# A minibinder against a Ferrimonas dienelactone hydrolase domain

A tyrosine on one of the target's helices is the landmark of this site, offering its ring to two phenylalanines of the starting binder. The target is a dienelactone hydrolase domain-containing protein from Ferrimonas, and the binder has 63 residues. All structures and binding outcomes here come from prediction, and none has been measured.

Target sequence: MSTHWLITDIWGQHATLDPFLRRLEAIAPDWQVLDPYSGQRFAFEDETQAYQYFLHRCSKATYQQKLEAVLEQAQQPLTLLACSAGANALWPLLDGPLASKIRKAVLVYGSTIPEQPITPRCDTALLLCRGDNGVTGHQERLAQHSTLLLSDAPHGFLNPRAPGYHPDAAAEAEAWLQQQLTR

Starting binder: MRIAIVLAENADGELRLFEFPDAEAARRFIEENRDRYRFPENEPYEVRPSLAEVNFARFKGEI

Predicted structure:
Amino acid sequence: MSTHWLITDIWGQHATLDPFLRRLEAIAPDWQVLDPYSGQRFAFEDETQAYQYFLHRCSKATYQQKLEAVLEQAQQPLTLLACSAGANALWPLLDGPLASKIRKAVLVYGSTIPEQPITPRCDTALLLCRGDNGVTGHQERLAQHSTLLLSDAPHGFLNPRAPGYHPDAAAEAEAWLQQQLTR
Amino acid sequence: MRIAIVLAENADGELRLFEFPDAEAARRFIEENRDRYRFPENEPYEVRPSLAEVNFARFKGEI
Repeated sequence: MSTHWLITDIWGQHATLDPFLRRLEAIAPDWQVLDPYSGQRFAFEDETQAYQYFLHRCSKATYQQKLEAVLEQAQQPLTLLACSAGANALWPLLDGPLASKIRKAVLVYGSTIPEQPITPRCDTALLLCRGDNGVTGHQERLAQHSTLLLSDAPHGFLNPRAPGYHPDAAAEAEAWLQQQLTR
Repeated sequence: MRIAIVLAENADGELRLFEFPDAEAARRFIEENRDRYRFPENEPYEVRPSLAEVNFARFKGEI
């Protein structure tokens, strides 16, 4: 069982994920992927369609339950990279008993994080968008218990399918993510 | 205002969503196209597009 997991955003295993996973292979040779759609690949026309389907097929609560199952089955502590909807699913688990299954959690622009106060019980790094609601208002608290990086890029900037995609900011962020995922 | 959405799978296994003005139009599409697509859910589902846009903006942290 792989010790490195990517917990995807609402796009799931969209074709643009393949190059991203290849870059993550510099850290570990066989990343496992958790997505909201049981590995099925979708040709979403835009992110609104993807979000509507995420709510129909999965939801935050179901995605959290899928992630709990991964953690419960883990035979050794996991390194997790979680993006957007995946980050929202992971965040509340970091303050509970399943945190003992986590070696490192790296969470990217989960919109529920700023206003959901927890104290992570595992090594946690957050990459958040400065312009997202609640981020700057809670940054002191978030930095107290997590490694925190703020980006000026908009929500979704890592994913080429998202309208906020920013290739230069994505490259800078990915360098930071690789540092966090190798510590 | 609600619209109806149909999940369809093409021969290559790629999933796509089709939108219709109501569930009856969506069901006709399913029945008329069973030779072109698989329909894993076999029924349409409904959404309210304007509400979904507001909820998605909140999901992204824009509002």

Each variant is made from, and compared with, the current lead, meaning the best design so far.

## The sheet and its neighbouring loop

The first variant is E41D. Binder E41, in a loop, hydrogen-bonds to target Y53 and H56 and rests against the histidine. The edit is predicted to be beneficial and is carried forward. D41 trades those contacts for a salt bridge with target R57, which the shorter acid may be better placed to make. Elsewhere, binder R16 gains a salt bridge with target E45, and binder V47 leaves target Q52.

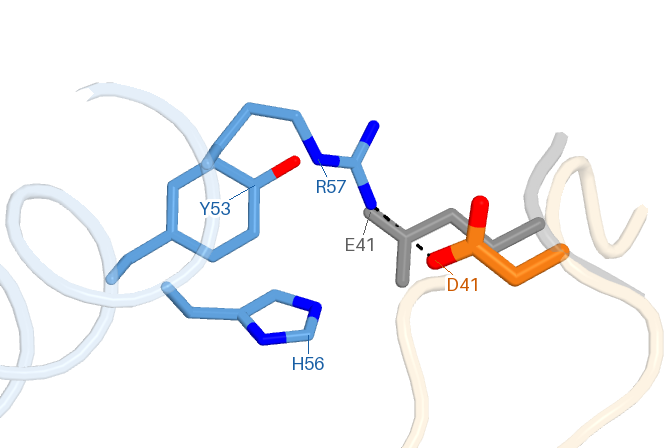
E41D is shown with the old side chain in gray, the new one in orange, and target Y53, H56 and R57 in blue. The close-ups each come from a single predicted structure, whose polar contacts are dashed; the discussion ignores those that don't recur across predictions.

Y45R replaces a strand 3 tyrosine that lies against target Y53 and H56. Predicted binding is much weaker, and the edit is dropped. No reliable bound arrangement emerges, so it is only an inference that a flexible, charged chain substitutes poorly for a ring beside these aromatic residues.

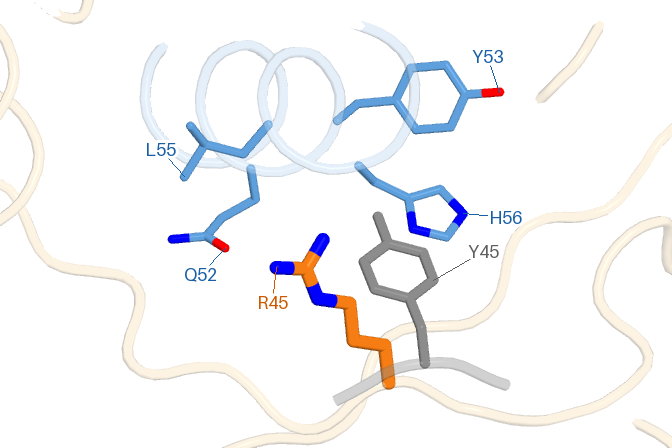
Y45R is shown with target Q52, Y53, L55 and H56.

L15I alters strand 2, where binder L15 touches target Q40 and F42 and pairs its backbone with target R41 and A43. The variant comes out ahead in the prediction and becomes the current lead. I15 keeps all these contacts, while binder E14 now reaches target R41 and binder L17 reaches target F42. Isoleucine branches at the beta carbon and favors strand conformations, which may steady this segment.

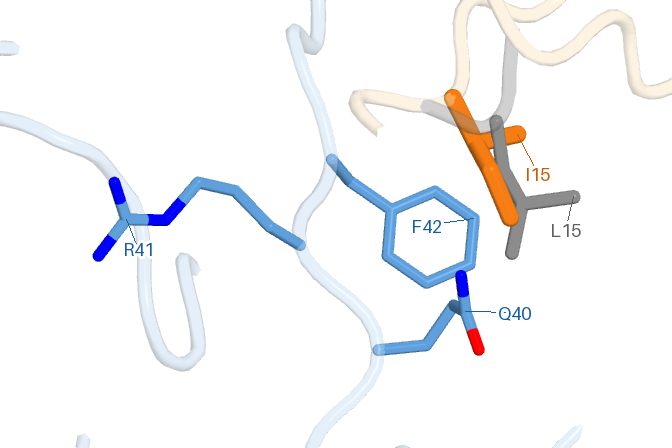
L15I appears beside target Q40, R41 and F42.

Further along the strand comes L17V. Binder L17 nestles among target F42, F44, Q49 and Y53, with a backbone hydrogen bond to Q49. The edit is predicted to be strongly deleterious. V17 retains only the packing against F44 and Q49, and binder K60 loses its packing against target E47. Valine also favors strands, but here it seems too short to span the aromatic patch.

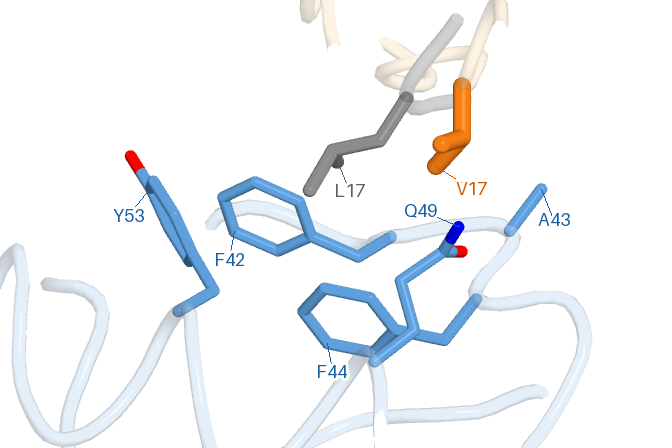
L17V is drawn among target F42, A43, F44, Q49 and Y53.

Y45S puts a small polar residue in place of the ring that meets target Y53 and H56. Predicted binding is weaker. S45 only grazes H56, and binder L17 loses target F42 and F44. Binder I5 and V47 pick up target Y53 and H56, respectively, but apparently cannot make up for the ring.

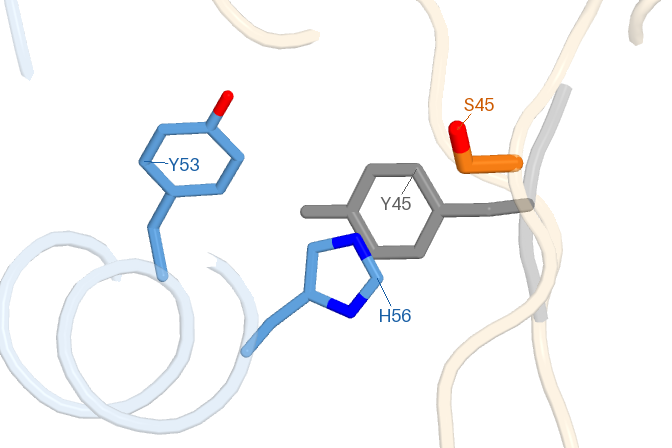
Y45S is shown with target Y53 and H56.

E14D shortens a strand 2 glutamate that leans on target R41 and A43. The variant comes out far behind in the prediction. D14 scarcely reaches either residue. Since the charge is unchanged, the loss probably reflects side-chain length, or aspartate's poorer fit to a strand.

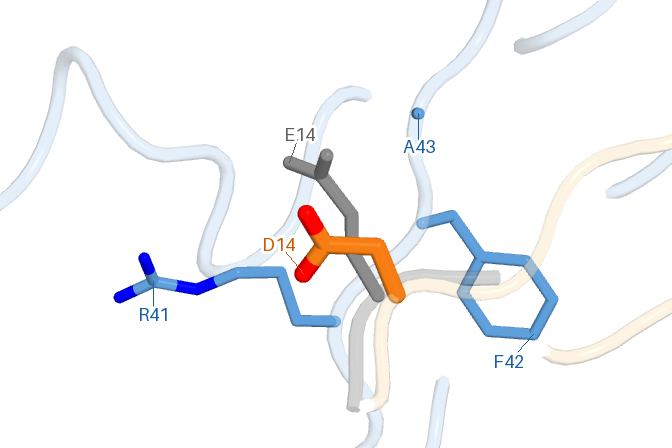
E14D appears with target R41, F42 and A43.

Y45R is now tried with I15 present, again replacing the ring that contacts target Y53 and H56. It is predicted to be strongly deleterious, once more without a dependable placement of the binder. Together with the serine variant, this suggests that the patch prefers a broad, flat partner.

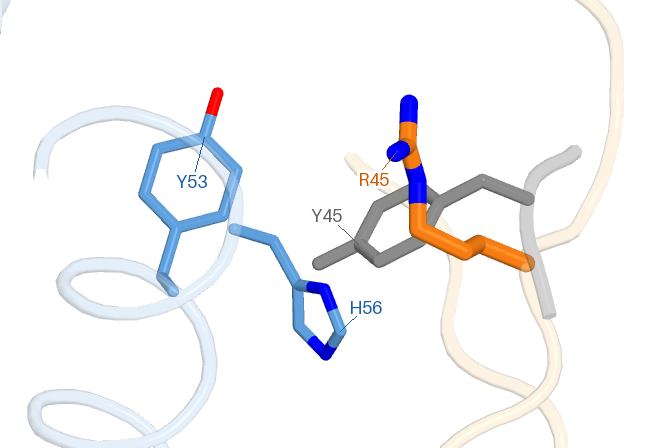
Y45R is drawn beside target Y53 and H56.

## The second helix

The current lead at this point carries E41D + L15I. N55A changes a helix 2 asparagine that touches target Y51 and hydrogen-bonds to it through the backbone. Predicted binding is stronger, and the edit joins the current lead. A55 preserves both interactions, while binder K60 loses its salt bridge with target E47. The contacts do not explain the gain, though alanine's strong preference for helices might.

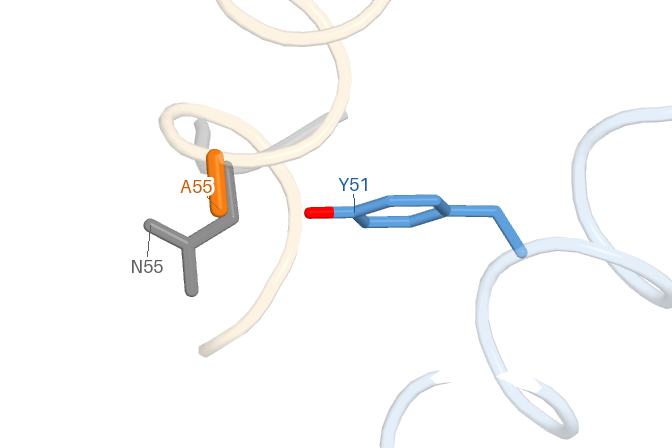
N55A is shown next to target Y51.

F56Y adds a hydroxyl to the binder ring that sits against target E47, T48 and Y51. The variant falls far behind in the prediction. Y56 keeps those neighbours and hydrogen-bonds to E47, and binder Y45 and A52 gain contact with target Q52. However, the backbone hydrogen bonds from binder A55 to target Y51 and from binder R58 to target S111 disappear. Accommodating the hydroxyl may nudge the helix away from these partners.

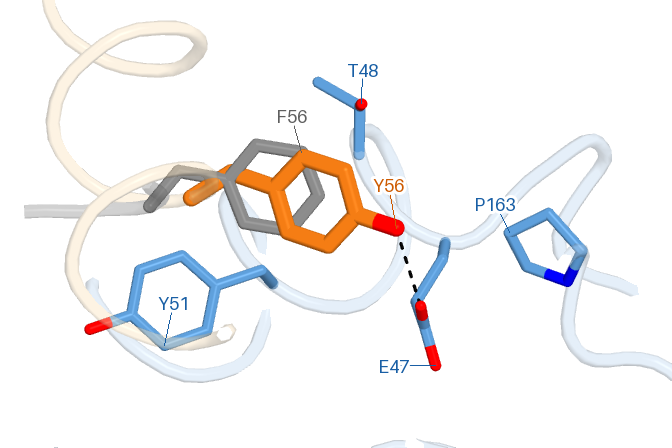
F56Y appears with target E47, T48, Y51 and P163.

F59I replaces a ring that contacts target I10, Y51 and A85, at a position whose backbone hydrogen-bonds to target S111. Predicted binding is much weaker. The binder shifts, I59 merely brushes target N133, and binder A55 parts from target Y51. Hydrophobicity alone seems insufficient without the reach and shape of phenylalanine.

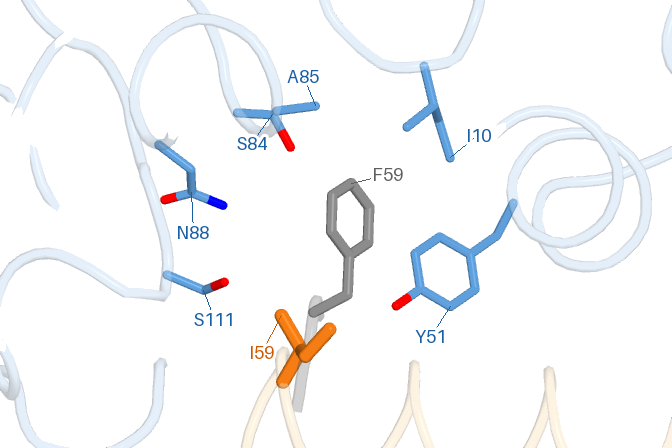
F59I is drawn with target I10, Y51, S84, A85, N88 and S111.

## The helix end and C-terminal loop

G61N adds a side chain just beyond the helix, where binder G61 makes a backbone-to-backbone hydrogen bond with target N133. The edit is predicted to be strongly deleterious. N61 touches N133 without that bond, and the binder moves, separating binder D41 from target R57 and binder A55 from target Y51. Glycine may permit a backbone turn that other residues resist.

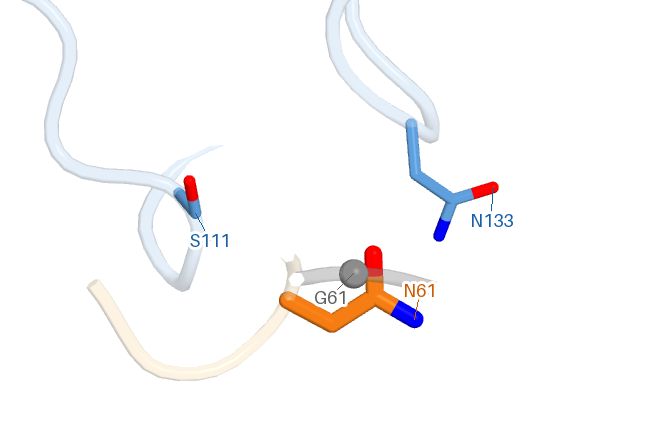
G61N is shown with target S111 and N133, the old binder laid onto the new pose.

R58E reverses the charge of a helix 2 residue whose backbone hydrogen-bonds to target S111. The prediction puts this variant far behind. E58 hardly contacts S111, and binder A55 loses target Y51, although binder K60 regains its salt bridge with target E47. Because the original bond uses the backbone, the side chain's effect is probably indirect.

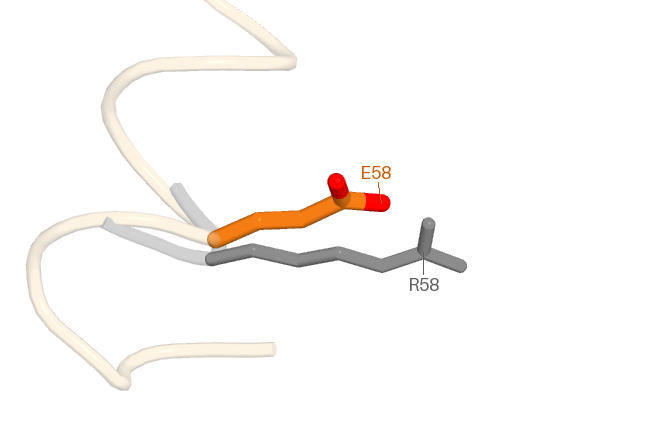
R58E is shown with no target residue close enough to be drawn.

G61H places histidine at the glycine that pairs with the backbone of target N133. Predicted binding is much weaker. H61 rests on N133 without the hydrogen bond, and the displaced binder loses its salt bridge to target R57. The resemblance to the asparagine variant supports a need for glycine's flexibility or small size.

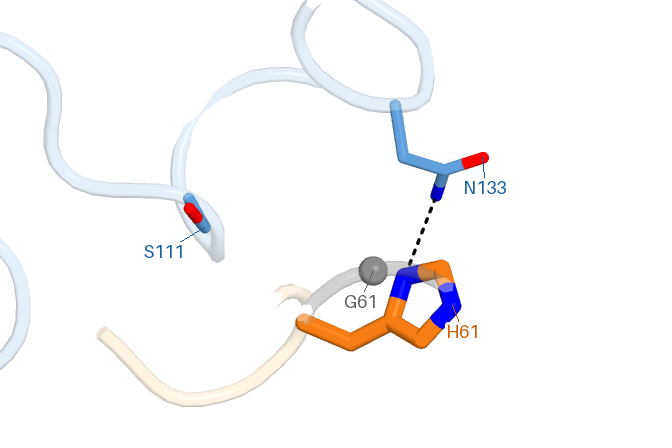
G61H appears with target S111 and N133, the old binder superimposed on the new pose.

## Basic residues on the strand and helix

R16L changes a strand 2 arginine that only skims target A43. The variant comes out behind in the prediction. L16 makes the same marginal contact, but binder E14 loses target A43 and binder D41 loses its salt bridge with target R57. The local contacts offer no clear explanation.

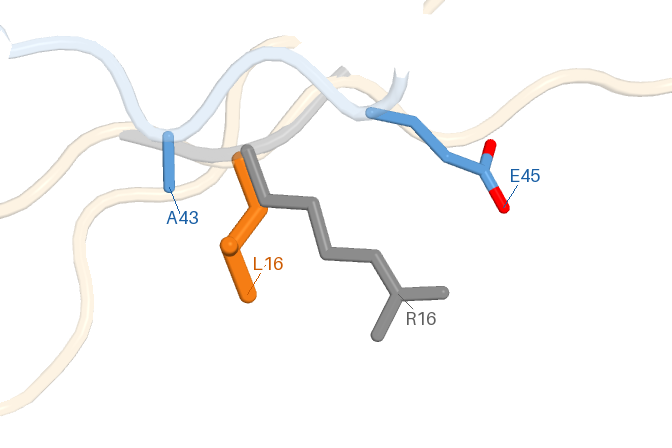
R16L is drawn near target A43 and E45.

K60H replaces a helix 2 lysine that lies along target E47. The edit is predicted to be strongly deleterious. H60 finds no lasting partner, and the binder resettles with its V54 against target E47 and T48, giving up the contacts of binder A55 with target Y51 and binder D41 with target R57. Histidine, shorter and mostly uncharged, probably suits the acidic neighbour less well.

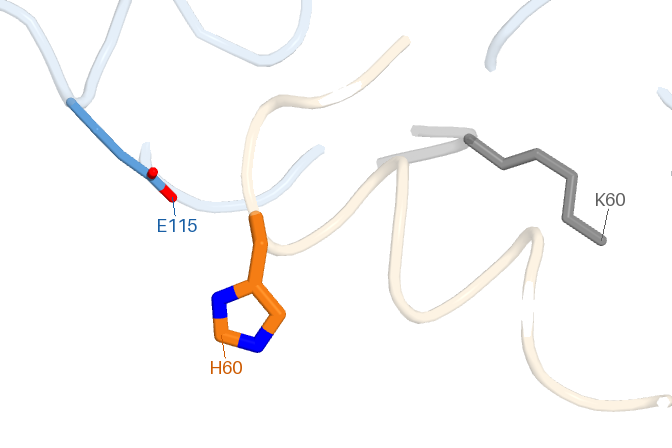
K60H is shown with target E115, the old binder laid onto the new pose.

R58Q puts a neutral amide at the position whose backbone bonds to target S111. Predicted binding is much weaker, and the binder cannot be placed with confidence. Since glutamine and glutamate both fare poorly, an added negative charge cannot be the whole explanation. Arginine's length or positive charge may help to position the helix.

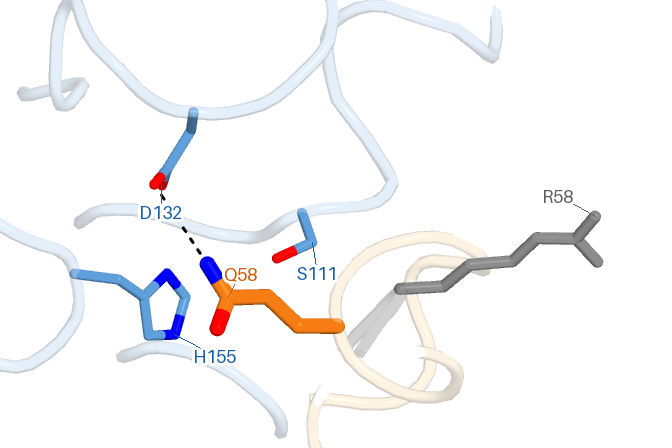
R58Q appears with target S111, D132 and H155.

## The whole interface

The best design overall carries L15I + E41D + N55A. Its predicted binding is much stronger than that of the starting binder, and its interface is modelled with confidence.

Final binder: MRIAIVLAENADGEIRLFEFPDAEAARRFIEENRDRYRFPDNEPYEVRPSLAEVAFARFKGEI

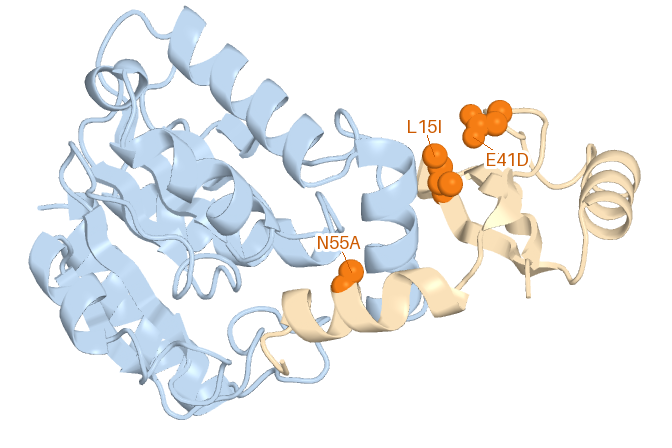
The final complex is shown with the target in pale blue, the binder in pale orange, and the side chains that differ from the start as orange spheres.

Along the sheet, the predictions favor isoleucine at binder position 15, pairing with the backbone of target R41 and A43. Its neighbours appear to need reach, with glutamate preferred at 14 and leucine at 17, and arginine does better than leucine at 16. They also favor a tyrosine ring at binder position 45 against target Y53 and H56, and aspartate at 41 opposite target R57.

On the binder's helix, the predictions favor alanine at 55 and phenylalanines at 56 and 59 around target Y51. They prefer arginine at 58, lysine at 60 beside target E47, and glycine at 61 for the backbone bond to target N133. They disfavor shortening binder residues 14 or 17, removing the rings at 45 or 59, adding a hydroxyl at 56, replacing the basic residues at 58 or 60, and giving position 61 a side chain.